# Reshaping a minibinder against a Chamaesiphon DUF4926 protein

The target is a DUF4926 domain-containing protein from an unclassified Chamaesiphon.

Target sequence: MKNPELFDVIELLIDLPAHSLCAGDRGAICEEYGNSQYEVEFTNSDGESIALVALSIDSFVIVWRSASKTWVPIAEKIQAILSALPEDNLSKVFEFARSVHNERISA

Starting binder: SIEERIRELARAVDRAAREAGLDPRRVDVKADPEALNYAEEILRDIREALSRMSPKGGTQIIDVEVAGREFIVGIFLHRRDLRVVIKRADDSQ

The predicted pose of the binder on its target:
């Protein structure tokens, strides 16, 4: 995964119940702390602030890059997630991908 | 001196936020030093963005072009803590 930068939009990969946040929630990076730590402001569907949280790079994926103003392609997001997974988890991902391929035929 | 100019910009942002009805408890401004040379122009765009911001908070990321230079400005409001970050866009083709 390319390094997160100020103003990038990220998507959580984990639940953060202490902040009432779930995996899939999105926020914008407002500060870089170094050591792969970032401060992120999360907003609801109305654009209102719901949380300000310090996060490790391992807990999110970049979905929109502010420098280029482009959405991150789904394949790149998947690759970023996979790069941190152990072999057992990668095998599960492969099995799911095969299942989705078969579902394409069934739908 | 850079620190003094940032504090001046923070006070101006605080005034603009209050004029917009946001009433922040704390205003923090971080800016690339070059941005301080164009503070009045950048502040004009910040004021406009603050006028659109909900008192319940939110995030706005805006582009400001002045004197052939581009800056990216992040405006973050959470529980009346207002943070403004100004960074020179280094993108020259």
């Amino acid at each position: 995964m390319k390094n997160p930068e100020l103003f990038d939009v990220i998507e959580l990969l984990i639940d953060l119940p202490a902040h009432s946040l779930c995996a899939g929630d999105r926020g914008a990076i407002c500060e870089e702390y170094g050591n792969s730590q970032y401060e992120v402001e999360f907003t609801n569907s109305d654009g209102e602030s719901i949380a300000l949280v310090a996060l490790s790079i391992d807990s999110f994926v970049i979905v929109w890059r502010s420098a280029s103003k482009t959405w991150v392609p789904i394949a790149e997001k998947i690759q970023a997630i996979l790069s941190a997974l152990p072999e057992d988890n990668l095998s599960k991902v492969f099995e799911f991908a095969r299942s989705v391929h078969n579902e394409r035929i069934s739908a | 001196s850079i620190e003094e100019r940032i504090r001046e910009l923070a006070r101006a942002v605080d005034r603009a936020a209050r004029e917009a009805g946001l009433d922040p408890r704390r205003v923090d401004v971080k800016a690339d030093p070059e941005a301080l040379n164009y503070a009045e122009e950048i502040l004009r765009d910040i004021r406009e963005a603050l006028s659109r911001m909900s008192p319940k908070g939110g995030t706005q990321i805006i582009d400001v072009e002045v004197a052939g230079r581009e800056f990216i400005v992040g405006i973050f409001l959470h529980r009346r803590d207002l943070r403004v970050v100004i960074k020179r866009a280094d993108d020259s083709q």

All structures and effects on binding here are computed, not measured, and reflect how a structure prediction model judges each interface.

## 1. G57S and R83F

Together, G57S and R83F are predicted to weaken binding. In the parent, here the starting binder, loop residue Gly57 brushes the target's Gly47, Glu48 and Ser49, while Arg83 lies against Cys30 and forms salt bridges with Glu31 and Glu39. The mutant has no reliable docked position. Phenylalanine cannot pair with those acids, but either change could be responsible.

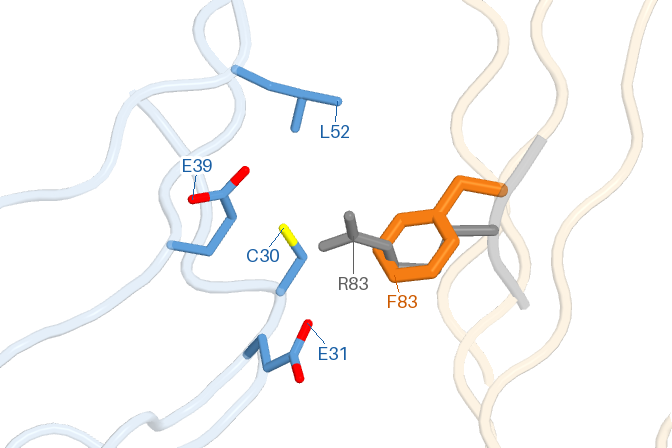
R83F near target Cys30, Glu31 and Glu39, with the old side chain gray, the new one orange and target residues blue. Dashes in these pictures mark polar contacts in a single prediction; a bond that most other predictions lack is treated as absent in the text.

## 2. E70D

E70D is predicted to be neutral, and the parent stays. Binder Glu70 only grazes the target's Lys69, and the shorter aspartate makes no lasting contact, so there seems little to lose. Elsewhere, binder Lys87 settles against target Phe7.

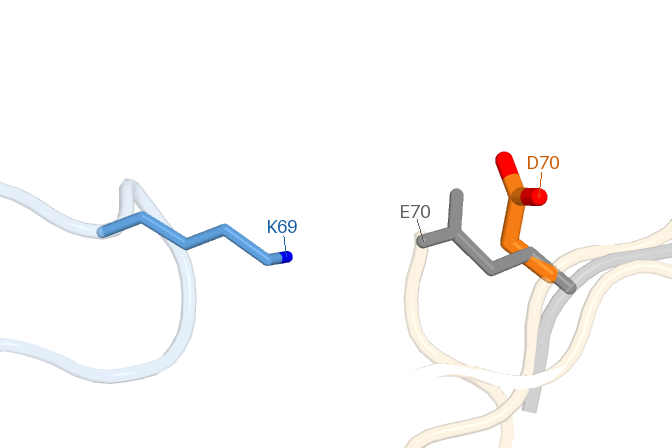
E70D beside target Lys69.

## 3. R83Y

Predicted affinity decreases with R83Y alone, and the complex can no longer be modelled with confidence. Tyrosine could cover the target's Cys30, but it has no charge to offer Glu31 and Glu39. Both aromatic replacements are consistent with this acidic patch wanting a cation.

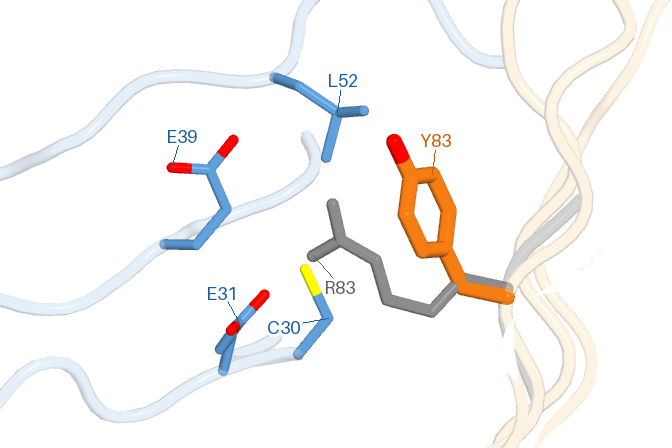
R83Y with target Cys30, Glu31, Glu39 and Leu52.

## 4. H78N

The H78N mutant scores below the parent. Binder His78, on the third strand, hydrogen-bonds to target Ser49 and rests on Ala51 and Leu52. Asparagine is also polar but lacks the ring, so it may cover that surface less well. Its placement is too uncertain to tell.

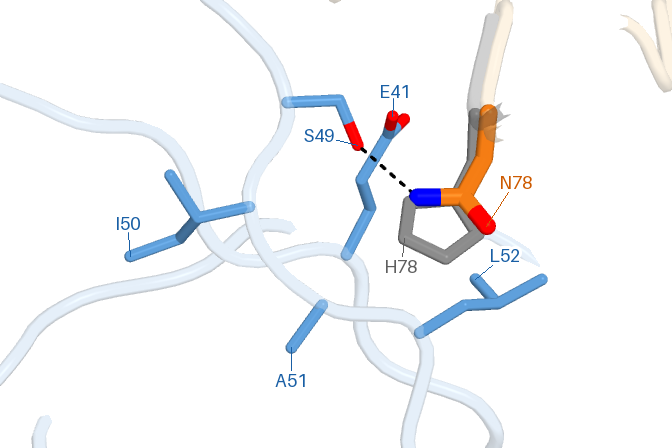
H78N near target Ser49, Ala51 and Leu52.

## 5. I61Y

I61Y is predicted to be deleterious. From the binder's second strand, Ile61 makes a hydrophobic contact with the target's Phe7. No dependable binding mode emerges with tyrosine, perhaps because binder Ile72, Phe76 and Val85 already surround Phe7 and leave little room.

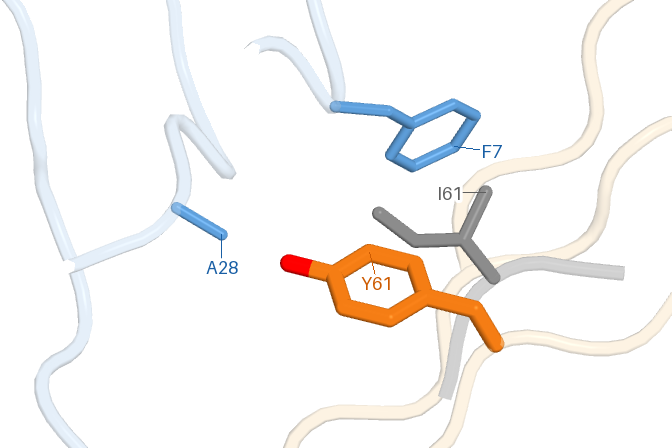
I61Y with target Phe7 and Ala28.

## 6. Y38F and I72E

With Y38F and I72E, predicted affinity increases sharply, and this mutant becomes the parent. Binder position 38, in the second helix, makes no persistent target contact as either residue. Ile72 simply leans on target Phe7, whereas Glu72 keeps that contact and adds a hydrogen bond to Ser66 and a salt bridge to Lys69. Binder Lys87 also comes to lie on Leu6 and Phe7.

Glutamate suits this boundary, with methylenes for the ring and a carboxylate for the polar groups beyond it. That makes I72E the likelier contributor, although Y38F is never tested separately.

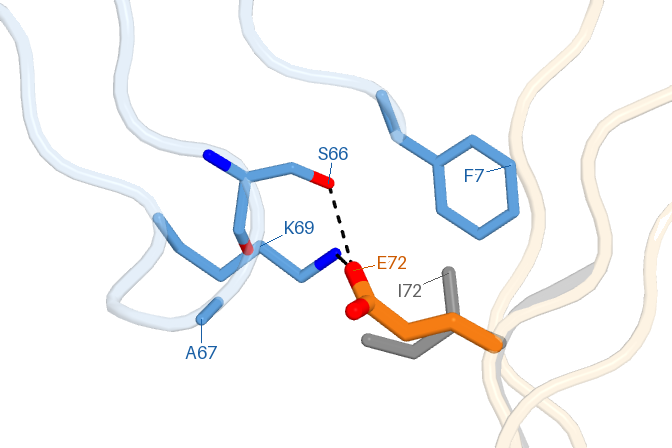
I72E among target Phe7, Ser66, Ala67 and Lys69.

## 7. G58P

G58P is predicted to weaken binding severely. The binder's Gly58 skims target Glu41, Thr43, Gly47 and Ser49, and with proline there the docking becomes uncertain. Proline restricts the backbone and removes its amide hydrogen, which a loop this close to the target may not tolerate.

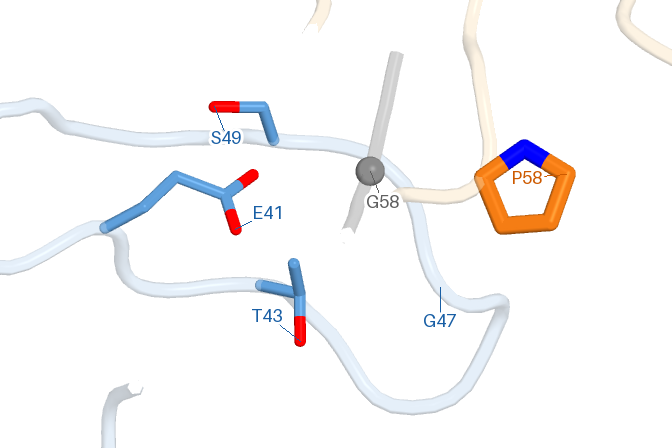
G58P near target Glu41, Thr43, Gly47 and Ser49.

## 8. V73A

V73A scores level with the parent and is not carried forward. Valine and alanine at this binder position both make only glancing contact with target Phe7, so the extra methyl groups apparently add little to the interface.

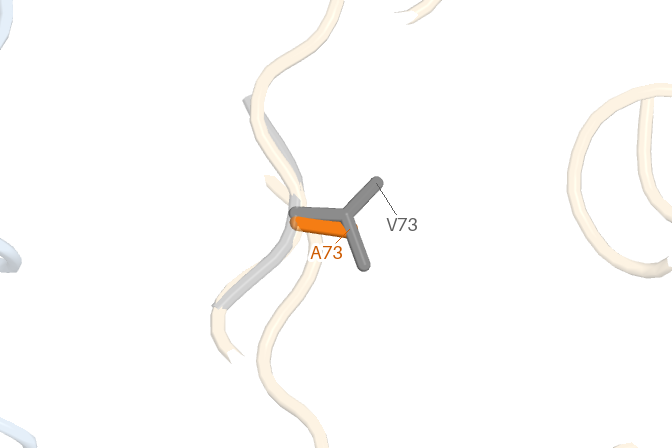
V73A, with no target residue close enough to be drawn.

## 9. V85Y

A large decrease in predicted affinity follows V85Y. Val85, on the binder's fourth strand, sits against target Phe7, while the tyrosine mutant finds no convincing arrangement on the target. As at position 61, a broad, rigid ring may be hard to fit beside Phe7.

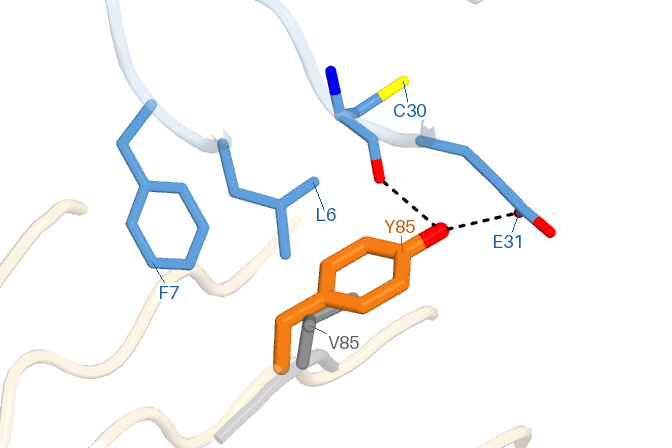
V85Y with target Leu6, Phe7, Cys30 and Glu31.

## 10. H78Y

H78Y is predicted to be deleterious. Tyrosine keeps histidine's contacts with target Ala51 and Leu52 but loses the hydrogen bond to Ser49. Binder Thr59 also loses its hydrogen bond to Glu41, though Arg83 recovers a salt bridge to Glu39. Taken with H78N, this suggests the site needs both a ring and a well-placed polar atom, which histidine provides.

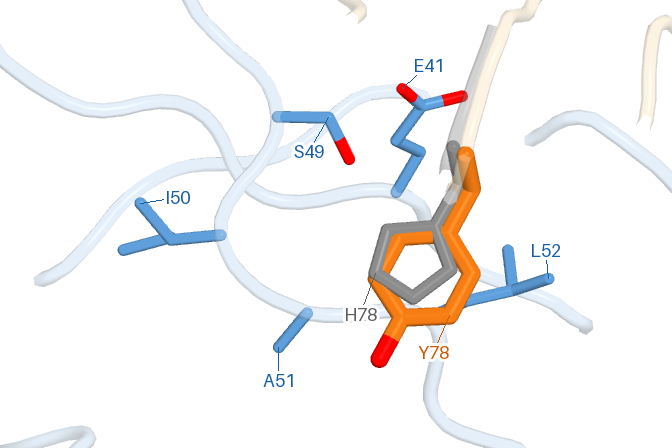
H78Y near target Ser49, Ala51 and Leu52.

## 11. G57L and F76R

The mutant carrying G57L and F76R scores far below the parent, and its position on the target is unresolved. In the parent, Phe76 covers the target's Phe7, Ala28, Ile29, Cys30 and Glu41, and Gly57 lies lightly along Gly47 to Ser49. Arginine would bring a charge onto a mostly nonpolar patch, and leucine could crowd the loop. The two effects cannot be separated.

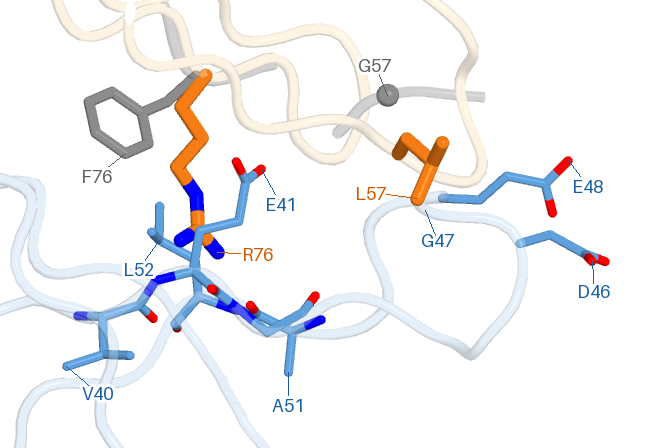
F76R and G57L laid onto the parent's pose, with target residues including Glu41, Gly47, Glu48 and Leu52.

## 12. Q60I

Predicted affinity decreases steeply with Q60I. Neither glutamine nor isoleucine at this position on the binder's second strand touches the target consistently, so the contacts do not explain the result.

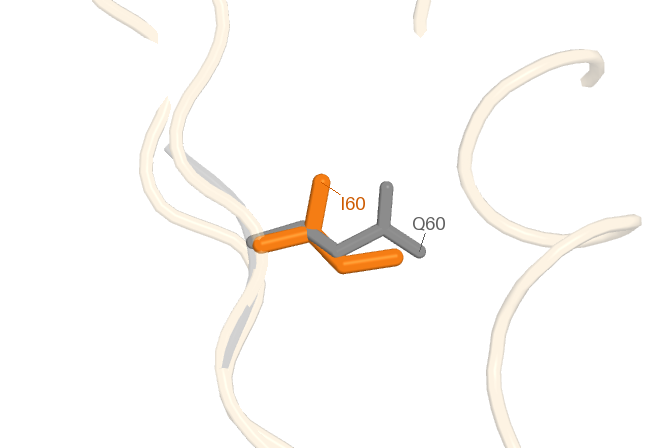
Q60I, with no target residue near enough to appear.

## 13. V85R

V85R is predicted to strengthen binding and joins the parent. Arginine preserves valine's contact with target Phe7 and reaches on to form a salt bridge with Glu31. Binder Lys87 gains a salt bridge to Glu5 as well. Unlike tyrosine, arginine has a slender, flexible stem, which probably lets it pass the ring and deliver its charge to the acid.

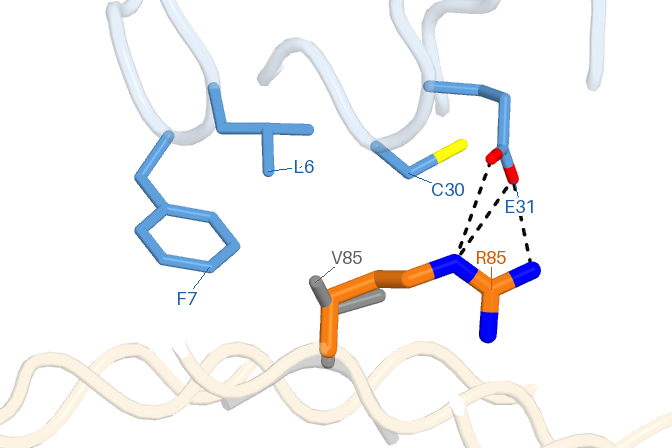
V85R among target Leu6, Phe7, Cys30 and Glu31.

## 14. K87I

K87I is predicted to be strongly deleterious. The parent's Lys87 runs along target Leu6 and Phe7 and pairs with Glu5, whereas isoleucine retains only the Phe7 contact. A short, branched side chain seems a poor substitute for lysine's reach and charge.

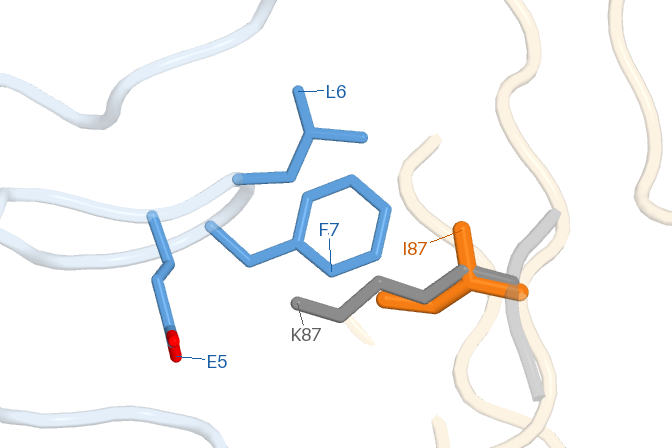
K87I beside target Glu5, Leu6 and Phe7.

## 15. R85Q

The R85Q mutant scores far below the parent. Glutamine still touches target Phe7, and even adds contact with Leu6 and a hydrogen bond to the Cys30 backbone. However, the salt bridge to Glu31 disappears, as does the one from binder Lys87 to Glu5. Charge probably underlies arginine's advantage here, and neutral contacts do not make up for it.

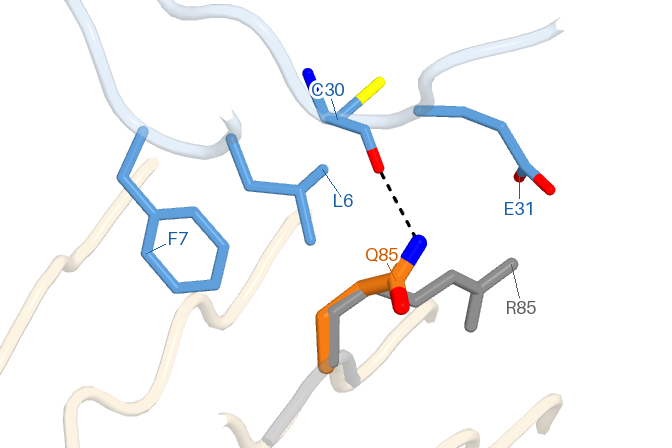
R85Q with target Leu6, Phe7, Cys30 and Glu31.

## 16. G58A and E72R

Combining G58A with E72R is predicted to weaken binding greatly. Binder Ala58 brushes much the same surface as glycine, apart from target Thr43. Arg72 keeps the contacts with Phe7 and Ser66 and adds a hydrogen bond to the Ser66 backbone, but puts a positive charge next to Lys69, where glutamate made a salt bridge. Binder Lys87 also leaves Leu6 and Phe7. Repulsion is a plausible cause, though G58A may contribute.

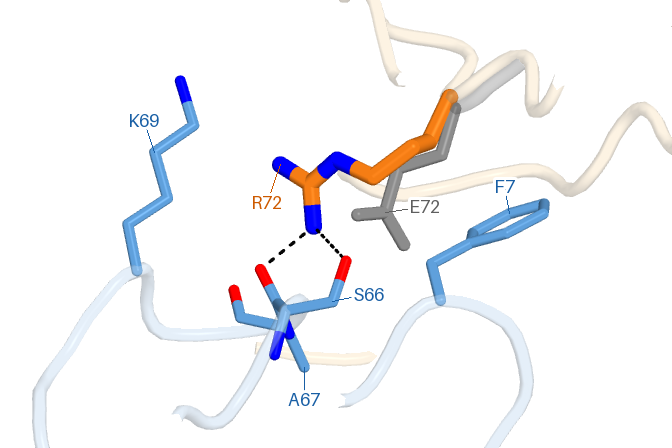
E72R near target Phe7, Ser66 and Lys69.

## 17. E72Y

Predicted affinity decreases with E72Y. Tyrosine spreads over target Phe7, Ser66, Ala67 and Lys69 and hydrogen-bonds to the Ala67 backbone, but gives up glutamate's hydrogen bond to Ser66 and salt bridge to Lys69. Binder Glu70 pairs with Lys69 instead, without making good the loss. This single change supports the idea that position 72 benefits more from an acid than from broader packing.

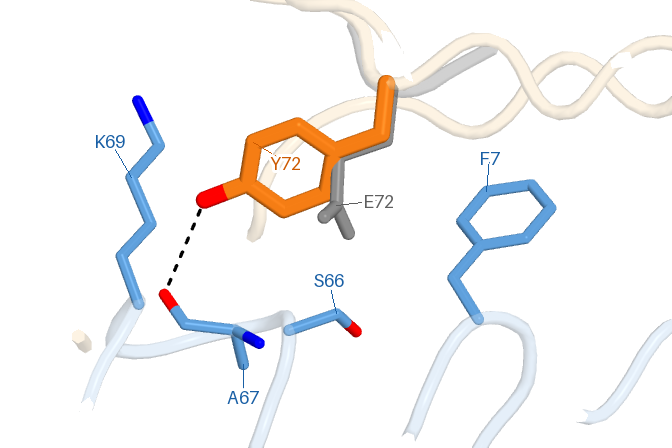
E72Y among target Phe7, Ser66, Ala67 and Lys69.

## 18. T59Y

T59Y is predicted to be beneficial, and the mutant becomes the parent. Binder Thr59 hydrogen-bonds to target Glu41, whereas tyrosine lies across Ala28, Glu41 and Thr43. Glu41 now hydrogen-bonds to the binder's backbone at Gly58 and Leu77 and loses contact with Phe76. The gain probably comes from covering more surface while Glu41 still finds polar partners.

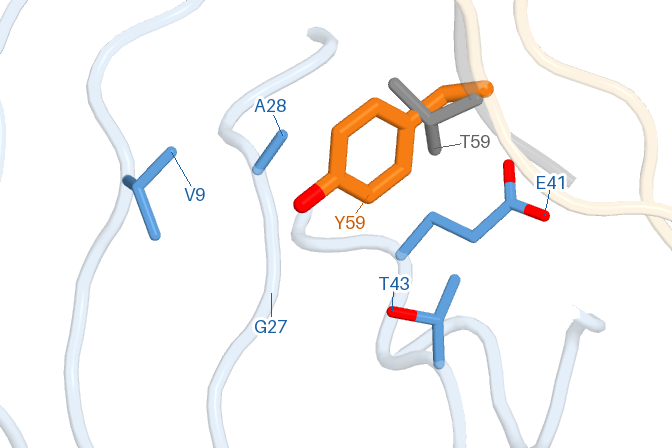
T59Y with target Ala28, Glu41 and Thr43.

## 19. K87Y

K87Y scores far below the parent and is dropped. Lysine and tyrosine both rest on target Leu6 and Phe7, and the one contact lost is between binder Tyr59 and Glu41, which hardly accounts for so large a fall. Isoleucine and tyrosine both remove a positive charge near target Glu5, so electrostatics may matter, although this parent shows no salt bridge there.

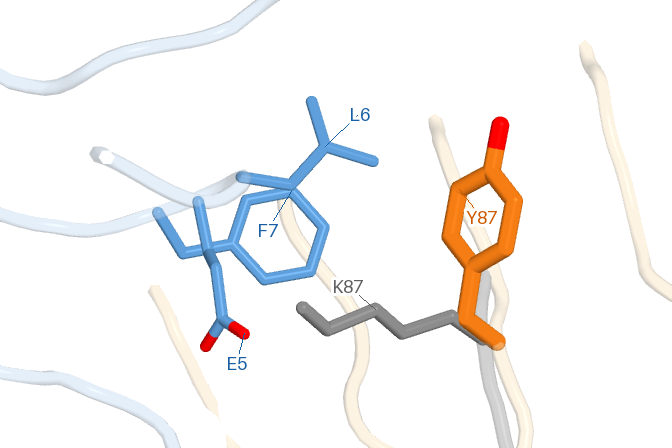
K87Y beside target Glu5, Leu6 and Phe7.

## The final binder and what the target wants

The best design is the mutant from trial 18, carrying Y38F, T59Y, I72E and V85R. It scores far above the starting binder, and its interface is modelled with confidence.

Final binder: SIEERIRELARAVDRAAREAGLDPRRVDVKADPEALNFAEEILRDIREALSRMSPKGGYQIIDVEVAGREFEVGIFLHRRDLRVRIKRADDSQ

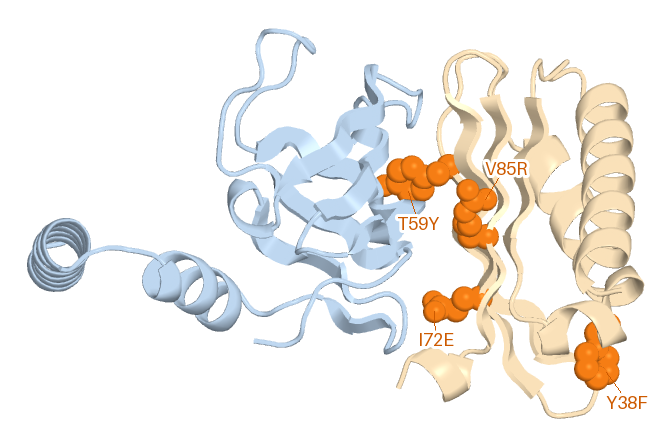
The final complex, with the target pale blue, the binder pale orange and side chains that differ from the start shown as orange spheres.

The predictions favor a binder that surrounds the target's Phe7 with nonpolar atoms and matches the charges around it. Binder Ile61 and Phe76 supply the hydrophobic center, and Tyr59 extends the packing over target Ala28 and Thr43. At the rim, long charged side chains do best, since their stems can lie on Phe7 while their tips reach polar partners. That means glutamate at 72 for target Ser66 and Lys69, arginine at 85 for Glu31, and lysine at 87 along Leu6, near Glu5.

Binder Arg83 should keep its charge for target Glu31 and Glu39, and His78 its combination of packing and a hydrogen bond to Ser49. Binder Lys30 and Asp63 pair with Glu31 and Lys69 respectively, though neither is varied. Positions 70 and 73 tolerate the modest trimming tried.

The predictions argue against tyrosine at binder positions 61, 72, 78, 83, 85 and 87, against neutralizing the charged rim, and against proline at 58 or isoleucine at 60. Replacing Gly57 or Phe76, or placing a cation beside target Lys69, also looks unfavorable, although that evidence comes only from paired changes.